A tyrosine, flanked by serine, threonine and leucine side chains, marks the largely helical binding site on this bacteriocin immunity protein from Companilactobacillus. The binder is a 116-residue nanobody (VHH).

Target sequence: MKMTDNTEAKKVLSELYTDINSDKEVDKDDYSKNLVLRTYNLLDKNYSFSYLFGRLKDDTQIARTLGVIKNGKDYEEKITYFAKGANYAIY

Starting binder: EVQLVESGGGLVQPGRSLTLSCAASGFTAPPPSMGWYRQAPGKQRELVAAIVYIFPNYADSVKGRFTISRDNAKNSIYLQMNSLRPEDTALYYCAAYDTDTRKTYWGQGTQVTVSS

Backbone model:
């Protein structure tokens, strides 16, 4: 088992929020911004990465937002990685 | 009533430093994100630096020169701007995002002018 450092996941979520908030097409997307910030906060609780990042991965509005922002594909890949691999780590 | 008050702007020569401050008041709980944006004449407002919870994020143009910090006890954020360039000339705005109201709040801005 590989211990996943919550710091990396938190940093990715903070960067995603910042990129959403910087993009004029989606900077008013309060749903996506709120979900990202809430997911960040939940990383310190007793939730698995597969649950938290699975929710992000499967969210229709997050998917649309990732299709618009700079580096959206990179975020999609990181979210998918956390949803599949990181759930074996201890919080 | 939510208020964001910027200070620290001014006229400086290239290569010099400035520190901007932003004091926040009227929030029910500390906003998860606070940051600095800037707008030069004829250009769109752009992100300079933001703190999301504990993580600072920077525009590529200021990385290595600017540092954002947050003082939770004073409910304030700061922008240390080093090695200033004429291209940094802009009106600098403090902004905060509040998940309870789902709004971004903006200050009135503080002018930074970098010129010989």
């Amino acid at each position: 088992m590989k211990m996943t450092d919550n710091t990396e996941a938190k940093k990715v979520l903070s960067e995603l929020y910042t990129d959403i908030n910087s993009d004029k097409e989606v900077d008013k997307d309060d749903y996506s911004k709120n979900l990202v910030l809430r997911t960040y906060n939940l990383l310190d609780k007793n939730y698995s990465f597969s649950y938290l990042f699975g929710r992000l991965k499967d969210d229709t509005q997050i998917a649309r937002t990732l299709g618009v922002i700079k580096n959206g594909k990179d975020y999609e890949e990181k979210i998918t990685y956390f949803a599949k691999g990181a759930n074996y780590a201890i919080y | 009533e939510v208020q964001l008050v910027e200070s620290g702007g001014g006229l400086v020569q290239p290569g010099r430093s400035l520190t901007l401050s932003c004091a926040a008041s009227g929030f029910t709980a500390p906003p998860p994100s606070m940051g600095w944006y800037r707008q030069a004449p004829g250009k769109q407002r752009e992100l300079v630096a933001a703190i999301v919870y504990i993580f600072p994020n920077y525009a590529d143009s200021v990385k290595g020169r600017f540092t954002i910090s947050r003082d939770n006890a004073k409910n304030s954020i700061y922008l240390q701007m080093n090695s200033l360039r004429p291209e940094d000339t802009a009106l600098y705005y403090c902004a905060a995002y509040d998940t309870d109201t789902r709004k971004t709040y903006w200050g009135q801005g503080t002018q930074v002018t970098v010129s010989s």

Numbering is sequential along each chain, not by an antibody scheme, and that target tyrosine is Tyr17. All structures and outcomes here are computed predictions, not measurements. Each variant makes one binder edit to the reference, the best design so far, beginning with the starting binder.

## Variant 1: position 104

With p.Thr104Asp in CDR3, predicted binding improves greatly over the reference. Threonine only grazes target Asn21 and Lys33, whereas aspartate forms a salt bridge with Lys33, the likely source of the gain. Binder Tyr53 also gains a hydrogen bond to target Asn41, while binder Tyr37 loses one to Asn21. The edit is kept.

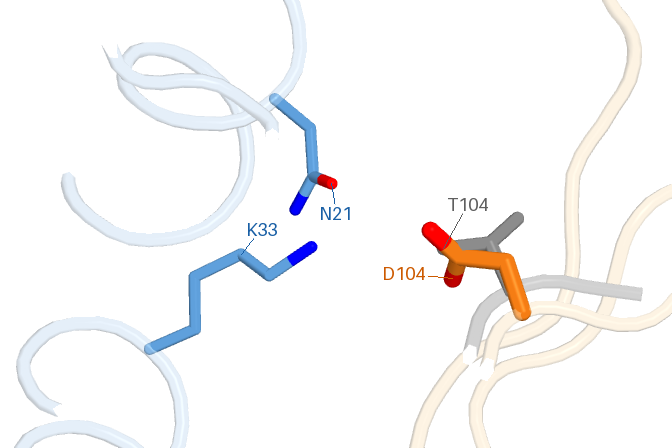
Binder p.Thr104Asp, old side chain gray and new orange, with target Asn21 and Lys33 in blue. Only one of the repeated predictions is pictured each time, with dashes for its possible hydrogen bonds; the description keeps to bonds found in a majority of the models.

## Variant 2: position 54

In CDR2, p.Ile54Met weakens modelled binding. Either side chain merely brushes target Tyr40, so local contacts explain little, although binder Tyr53 loses its hydrogen bond to target Asn41. Isoleucine stays.

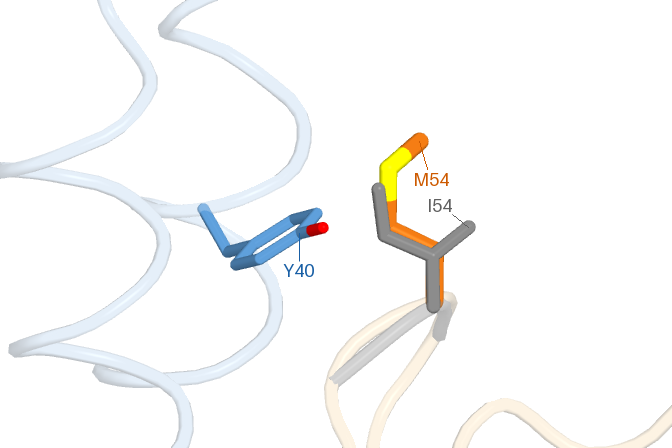
Binder p.Ile54Met beside target Tyr40.

## Variant 3: position 33

Owing to p.Ser33Ala in CDR1, the complex is predicted to strengthen. Both residues rest against target Tyr17, whose ring may prefer a small nonpolar neighbour. Elsewhere, binder Tyr53 gains a hydrogen bond to the target's Leu37 backbone, Tyr97 packs against target Lys33, and the Thr99 backbone bonds to target Asn34. This becomes the reference.

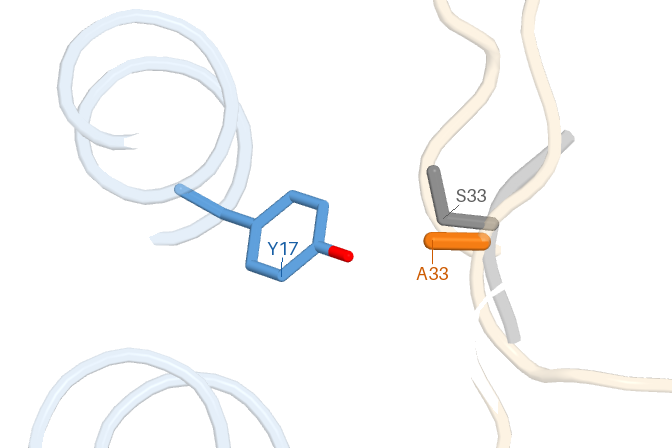
Binder p.Ser33Ala beside target Tyr17.

## Variant 4: position 57

I'd call p.Asn57Phe in CDR2 a heavy loser for predicted binding. Asparagine hydrogen-bonds to target Thr18 and the Ser14 backbone while packing against Glu15 and Thr18. Phenylalanine touches these residues but cannot supply the bonds, a probable cost on so polar a patch. The pose shifts, and binder Leu47 leaves target Thr18 and Asn21. The edit is dropped.

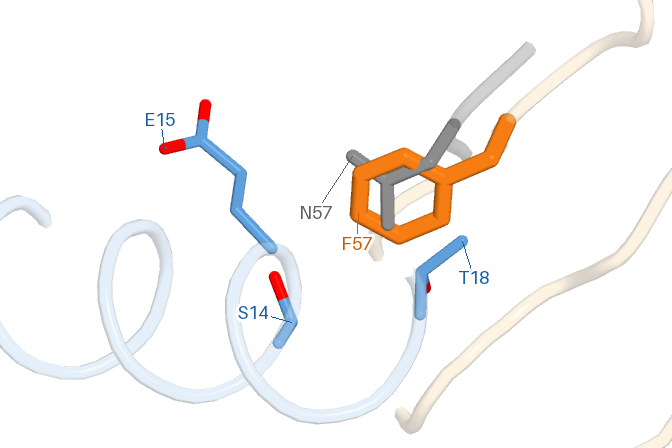
Binder p.Asn57Phe with target Ser14, Glu15 and Thr18.

## Variant 5: position 33

Introduced into the binder, p.Ala33Trp gives an expected affinity that is severely compromised. Alanine fits against target Tyr17, but with tryptophan no reliable pose emerges, suggesting too little room for an indole ring. Alanine stays.

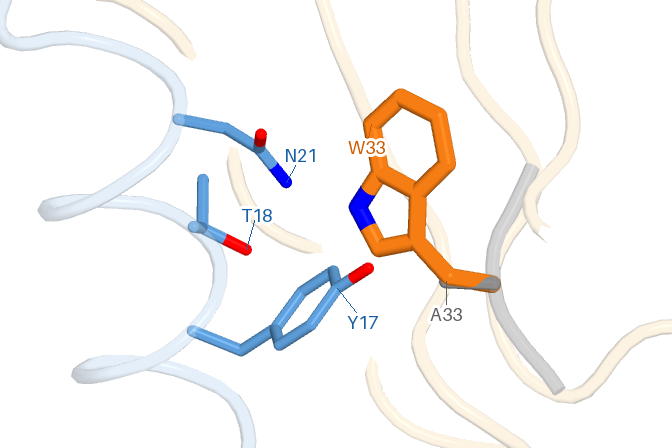
Binder p.Ala33Trp with target Tyr17, Thr18 and Asn21.

## Variant 6: position 57

With p.Asn57Tyr, computed binding deteriorates. Tyrosine replaces asparagine's hydrogen bonds with others to target Ser14 and the Glu15 backbone, while binder Leu47 loses target Thr18 and Asn21. The hydroxyl may explain why the penalty is milder than phenylalanine's, though the ring still seems too bulky. The reference stands.

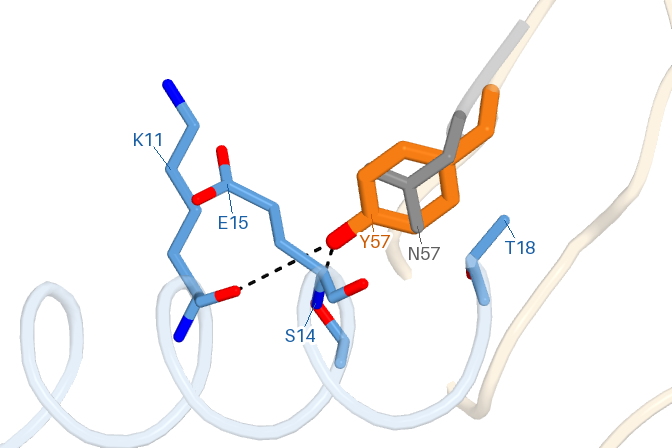
Binder p.Asn57Tyr with target Lys11, Ser14, Glu15 and Thr18.

## Variant 7: position 57

The edit p.Asn57Leu sharply weakens predicted binding and leaves the binder's placement uncertain. Leucine is close to asparagine in size but cannot reproduce its hydrogen bonds to target Ser14 and Thr18, which suggests that polarity matters here. Asparagine stays.

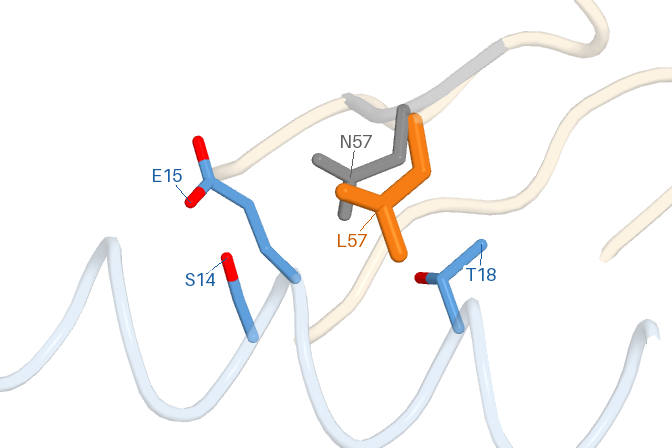
Binder p.Asn57Leu laid onto the reference pose, with target Ser14, Glu15 and Thr18.

## Variant 8: position 57

After p.Asn57His, the modelled complex stays about as strong as before. Histidine hydrogen-bonds to target Ser14 and packs along Ser14, Glu15 and Thr18, so a compact polar ring can apparently stand in for the amide. Binder Leu47 trades target Thr18 and Asn21 for Ser22, binder Tyr53 gains contact with Leu37, and binder Gln44 leaves Lys24. The reference is unchanged.

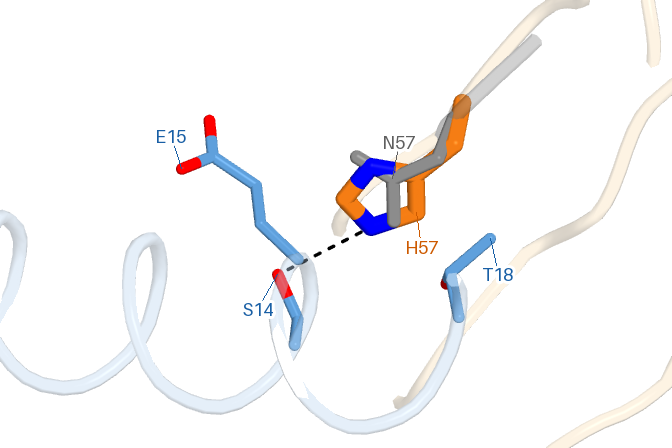
Binder p.Asn57His with target Ser14, Glu15 and Thr18.

## Variant 9: position 55

I'd call p.Phe55Thr in CDR2 a major loser for computed binding. Phenylalanine spans target Lys10, Lys11, Ser14 and Tyr40. Threonine adds hydrogen bonds to Tyr40 and, through its backbone, Ser14, but no longer reaches the lysines. Binder Tyr53 also loses its bond to target Leu37. The new polar contacts seem a poor exchange for broad aromatic packing, and phenylalanine stays.

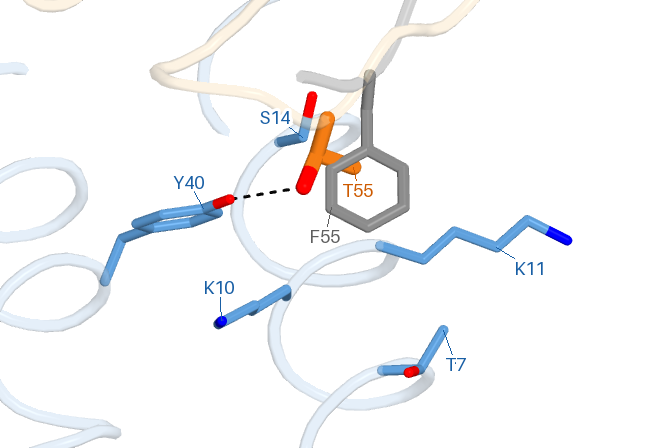
Binder p.Phe55Thr with target Thr7, Lys10, Lys11, Ser14 and Tyr40.

## Variant 10: position 53

Introduced into CDR2, p.Tyr53Leu gives a much lower predicted affinity. Leucine still lies against target Tyr40 but lacks tyrosine's hydrogen bond to the target's Leu37 backbone. Among other changes, the backbones of binder Arg45 and Thr99 lose bonds to target Lys24 and Asn34, respectively. Hydrophobic contact alone appears insufficient, and the edit is dropped.

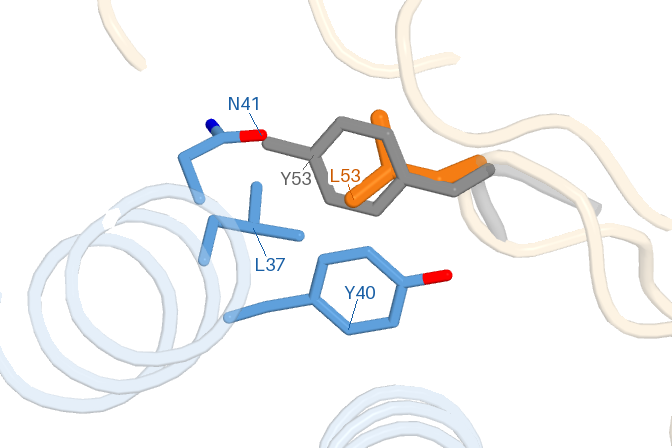
Binder p.Tyr53Leu with target Leu37, Tyr40 and Asn41.

## Variant 11: position 97

With p.Tyr97Phe in CDR3, modelled binding improves. The ring keeps target Tyr17, Lys33 and Leu37 and adds Asp30 and Asn34, perhaps seating more closely without its hydroxyl. Binder Ala33 and Tyr53 also gain packing against Leu37, though the backbone hydrogen bonds of binder Arg45 and Thr99 disappear. This becomes the reference.

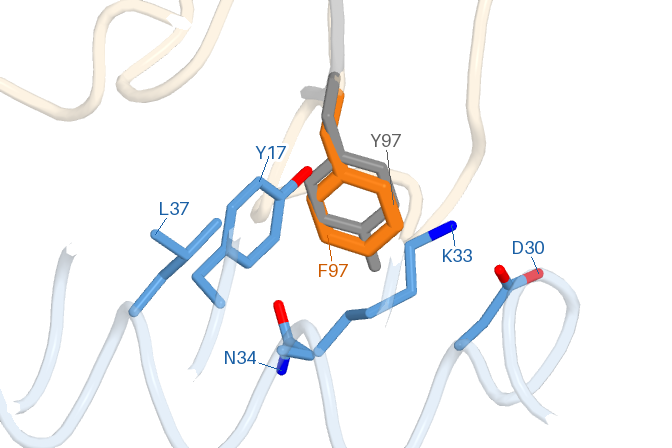
Binder p.Tyr97Phe with target Tyr17, Asp30, Lys33, Asn34 and Leu37.

## Variant 12: position 52

In CDR2, p.Val52Tyr greatly weakens expected binding. Valine nestles against target Ser14 and Tyr17, whereas the tyrosine variant cannot be placed with confidence. A large ring probably crowds the helix. Valine stays.

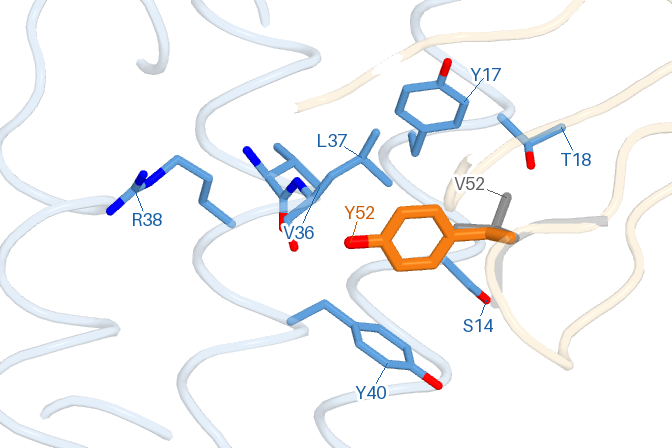
Binder p.Val52Tyr laid onto the reference pose, with target Ser14, Tyr17, Thr18, Val36, Leu37, Arg38 and Tyr40.

## Variant 13: position 57

Owing to p.Asn57Phe, now alongside binder Phe97, the predicted complex weakens greatly. This time no dependable pose results. Losing asparagine's hydrogen bonds to target Ser14 and Thr18 is again a plausible cause, and the reference stands.

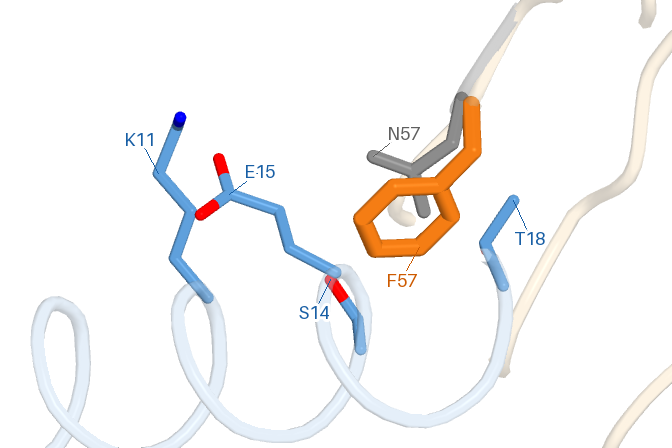
Binder p.Asn57Phe laid onto the reference pose, with target Lys11, Ser14, Glu15 and Thr18.

## Variant 14: position 102

I'd call p.Arg102Asp in CDR3 a loser for predicted binding. Aspartate keeps arginine's packing against target Asn34 and adds a hydrogen bond to it, while the binder's Thr99 backbone bonds to target Asn34 and Arg38. These gains do not explain the decline; extra negative charge near target Asp30 might. Arginine stays.

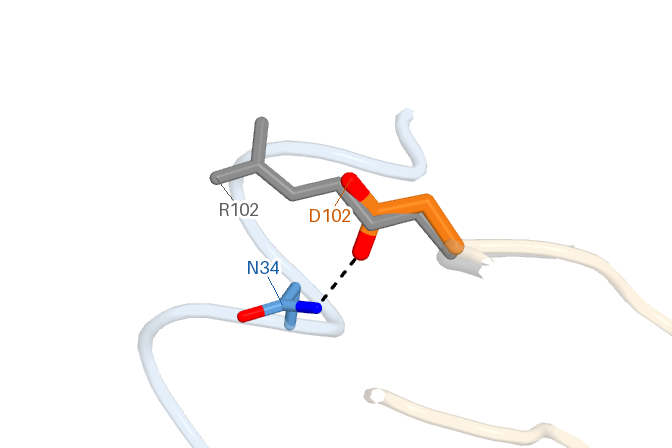
Binder p.Arg102Asp beside target Asn34.

## Variant 15: position 57

Introduced into the Phe97 reference, p.Asn57His gives a computed affinity that is roughly conserved. Histidine again covers target Ser14, Glu15 and Thr18, and its hydrogen bond to Ser14 apparently compensates for asparagine's. Binder Leu47 gains target Ser22, while binder Ala33 loses Leu37. The edit is not carried forward.

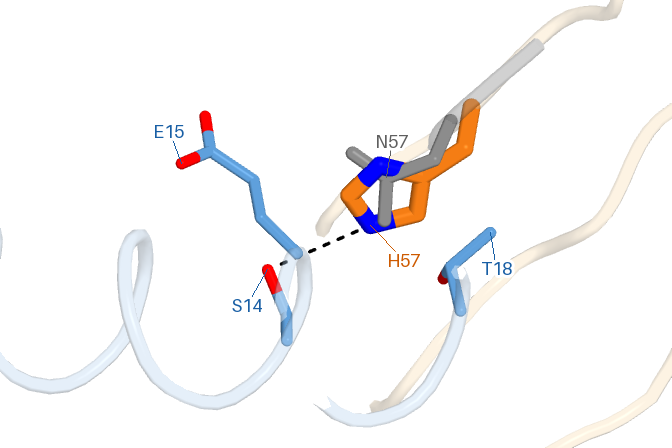
Binder p.Asn57His with target Ser14, Glu15 and Thr18.

## Variant 16: position 53

With p.Tyr53Ile, predicted binding deteriorates steeply, and no convincing pose remains. Tyrosine packs against target Leu37 and Tyr40 and bonds to the Leu37 backbone. Like leucine, isoleucine lacks the reach and hydroxyl that this position seems to need. Tyrosine stays.

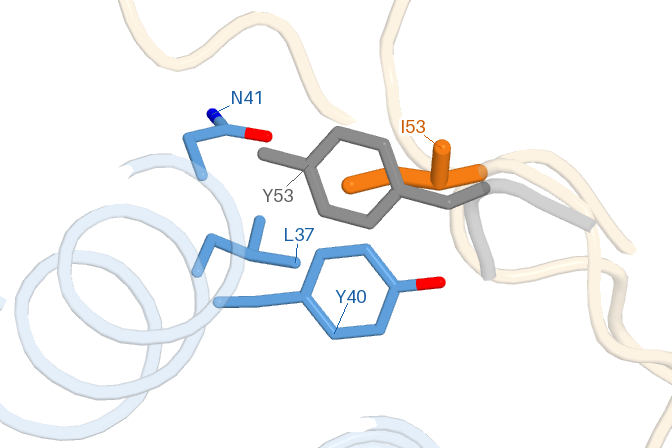
Binder p.Tyr53Ile with target Leu37, Tyr40 and Asn41.

## Variant 17: position 102

The edit p.Arg102Ser leaves modelled binding about as it is. Serine retains contact with target Asn34 and adds hydrogen bonds to it and to the target's Asp30 backbone. Arginine's length and charge thus look dispensable, consistent with aspartate's penalty arising from its negative charge. The reference is unchanged.

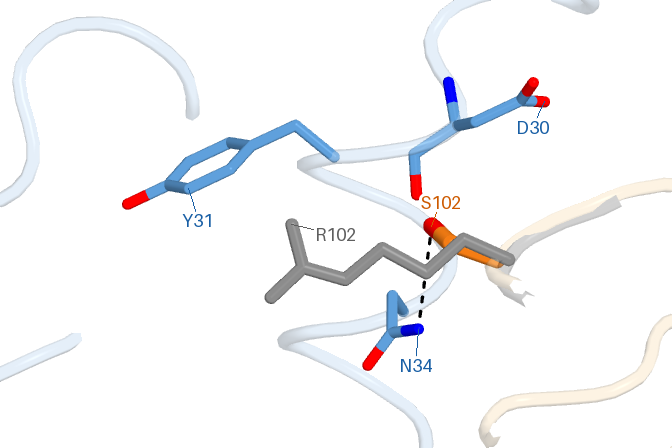
Binder p.Arg102Ser with target Asp30, Tyr31 and Asn34.

## What the predictions favor

The best design is variant 11, which carries p.Ser33Ala, p.Tyr97Phe and p.Thr104Asp and is predicted to bind far better than the start.

Final binder: EVQLVESGGGLVQPGRSLTLSCAASGFTAPPPAMGWYRQAPGKQRELVAAIVYIFPNYADSVKGRFTISRDNAKNSIYLQMNSLRPEDTALYYCAAFDTDTRKDYWGQGTQVTVSS

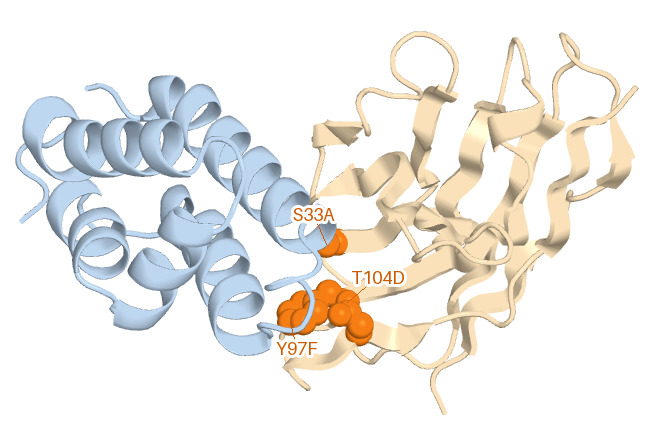
The final complex, target pale blue and binder pale orange, with side chains that differ from the start as orange spheres.

The predictions favor a binder that covers target Tyr17 and Leu37 with a small alanine at 33 and a phenylalanine at 97, with a compact valine at 52 against Ser14 and Tyr17. Around target Tyr40 they favor aromatics: binder Tyr53, which also bonds to the target's Leu37 backbone, and binder Phe55, which extends to target Lys10 and Lys11. Aspartate at 104, paired with target Lys33, brings the largest predicted gain despite lying near target Asp30. Position 57 suits a modestly sized hydrogen-bonding residue, asparagine or histidine, and 102 accepts arginine or serine.

The predictions disfavor large rings at binder positions 33 and 52, aliphatic replacements at 53, methionine at 54, shrinking 55 to threonine, nonpolar or bulky residues at 57, and aspartate at 102. Added hydrogen bonds do not by themselves signal a better design, especially when they come at the cost of aromatic packing.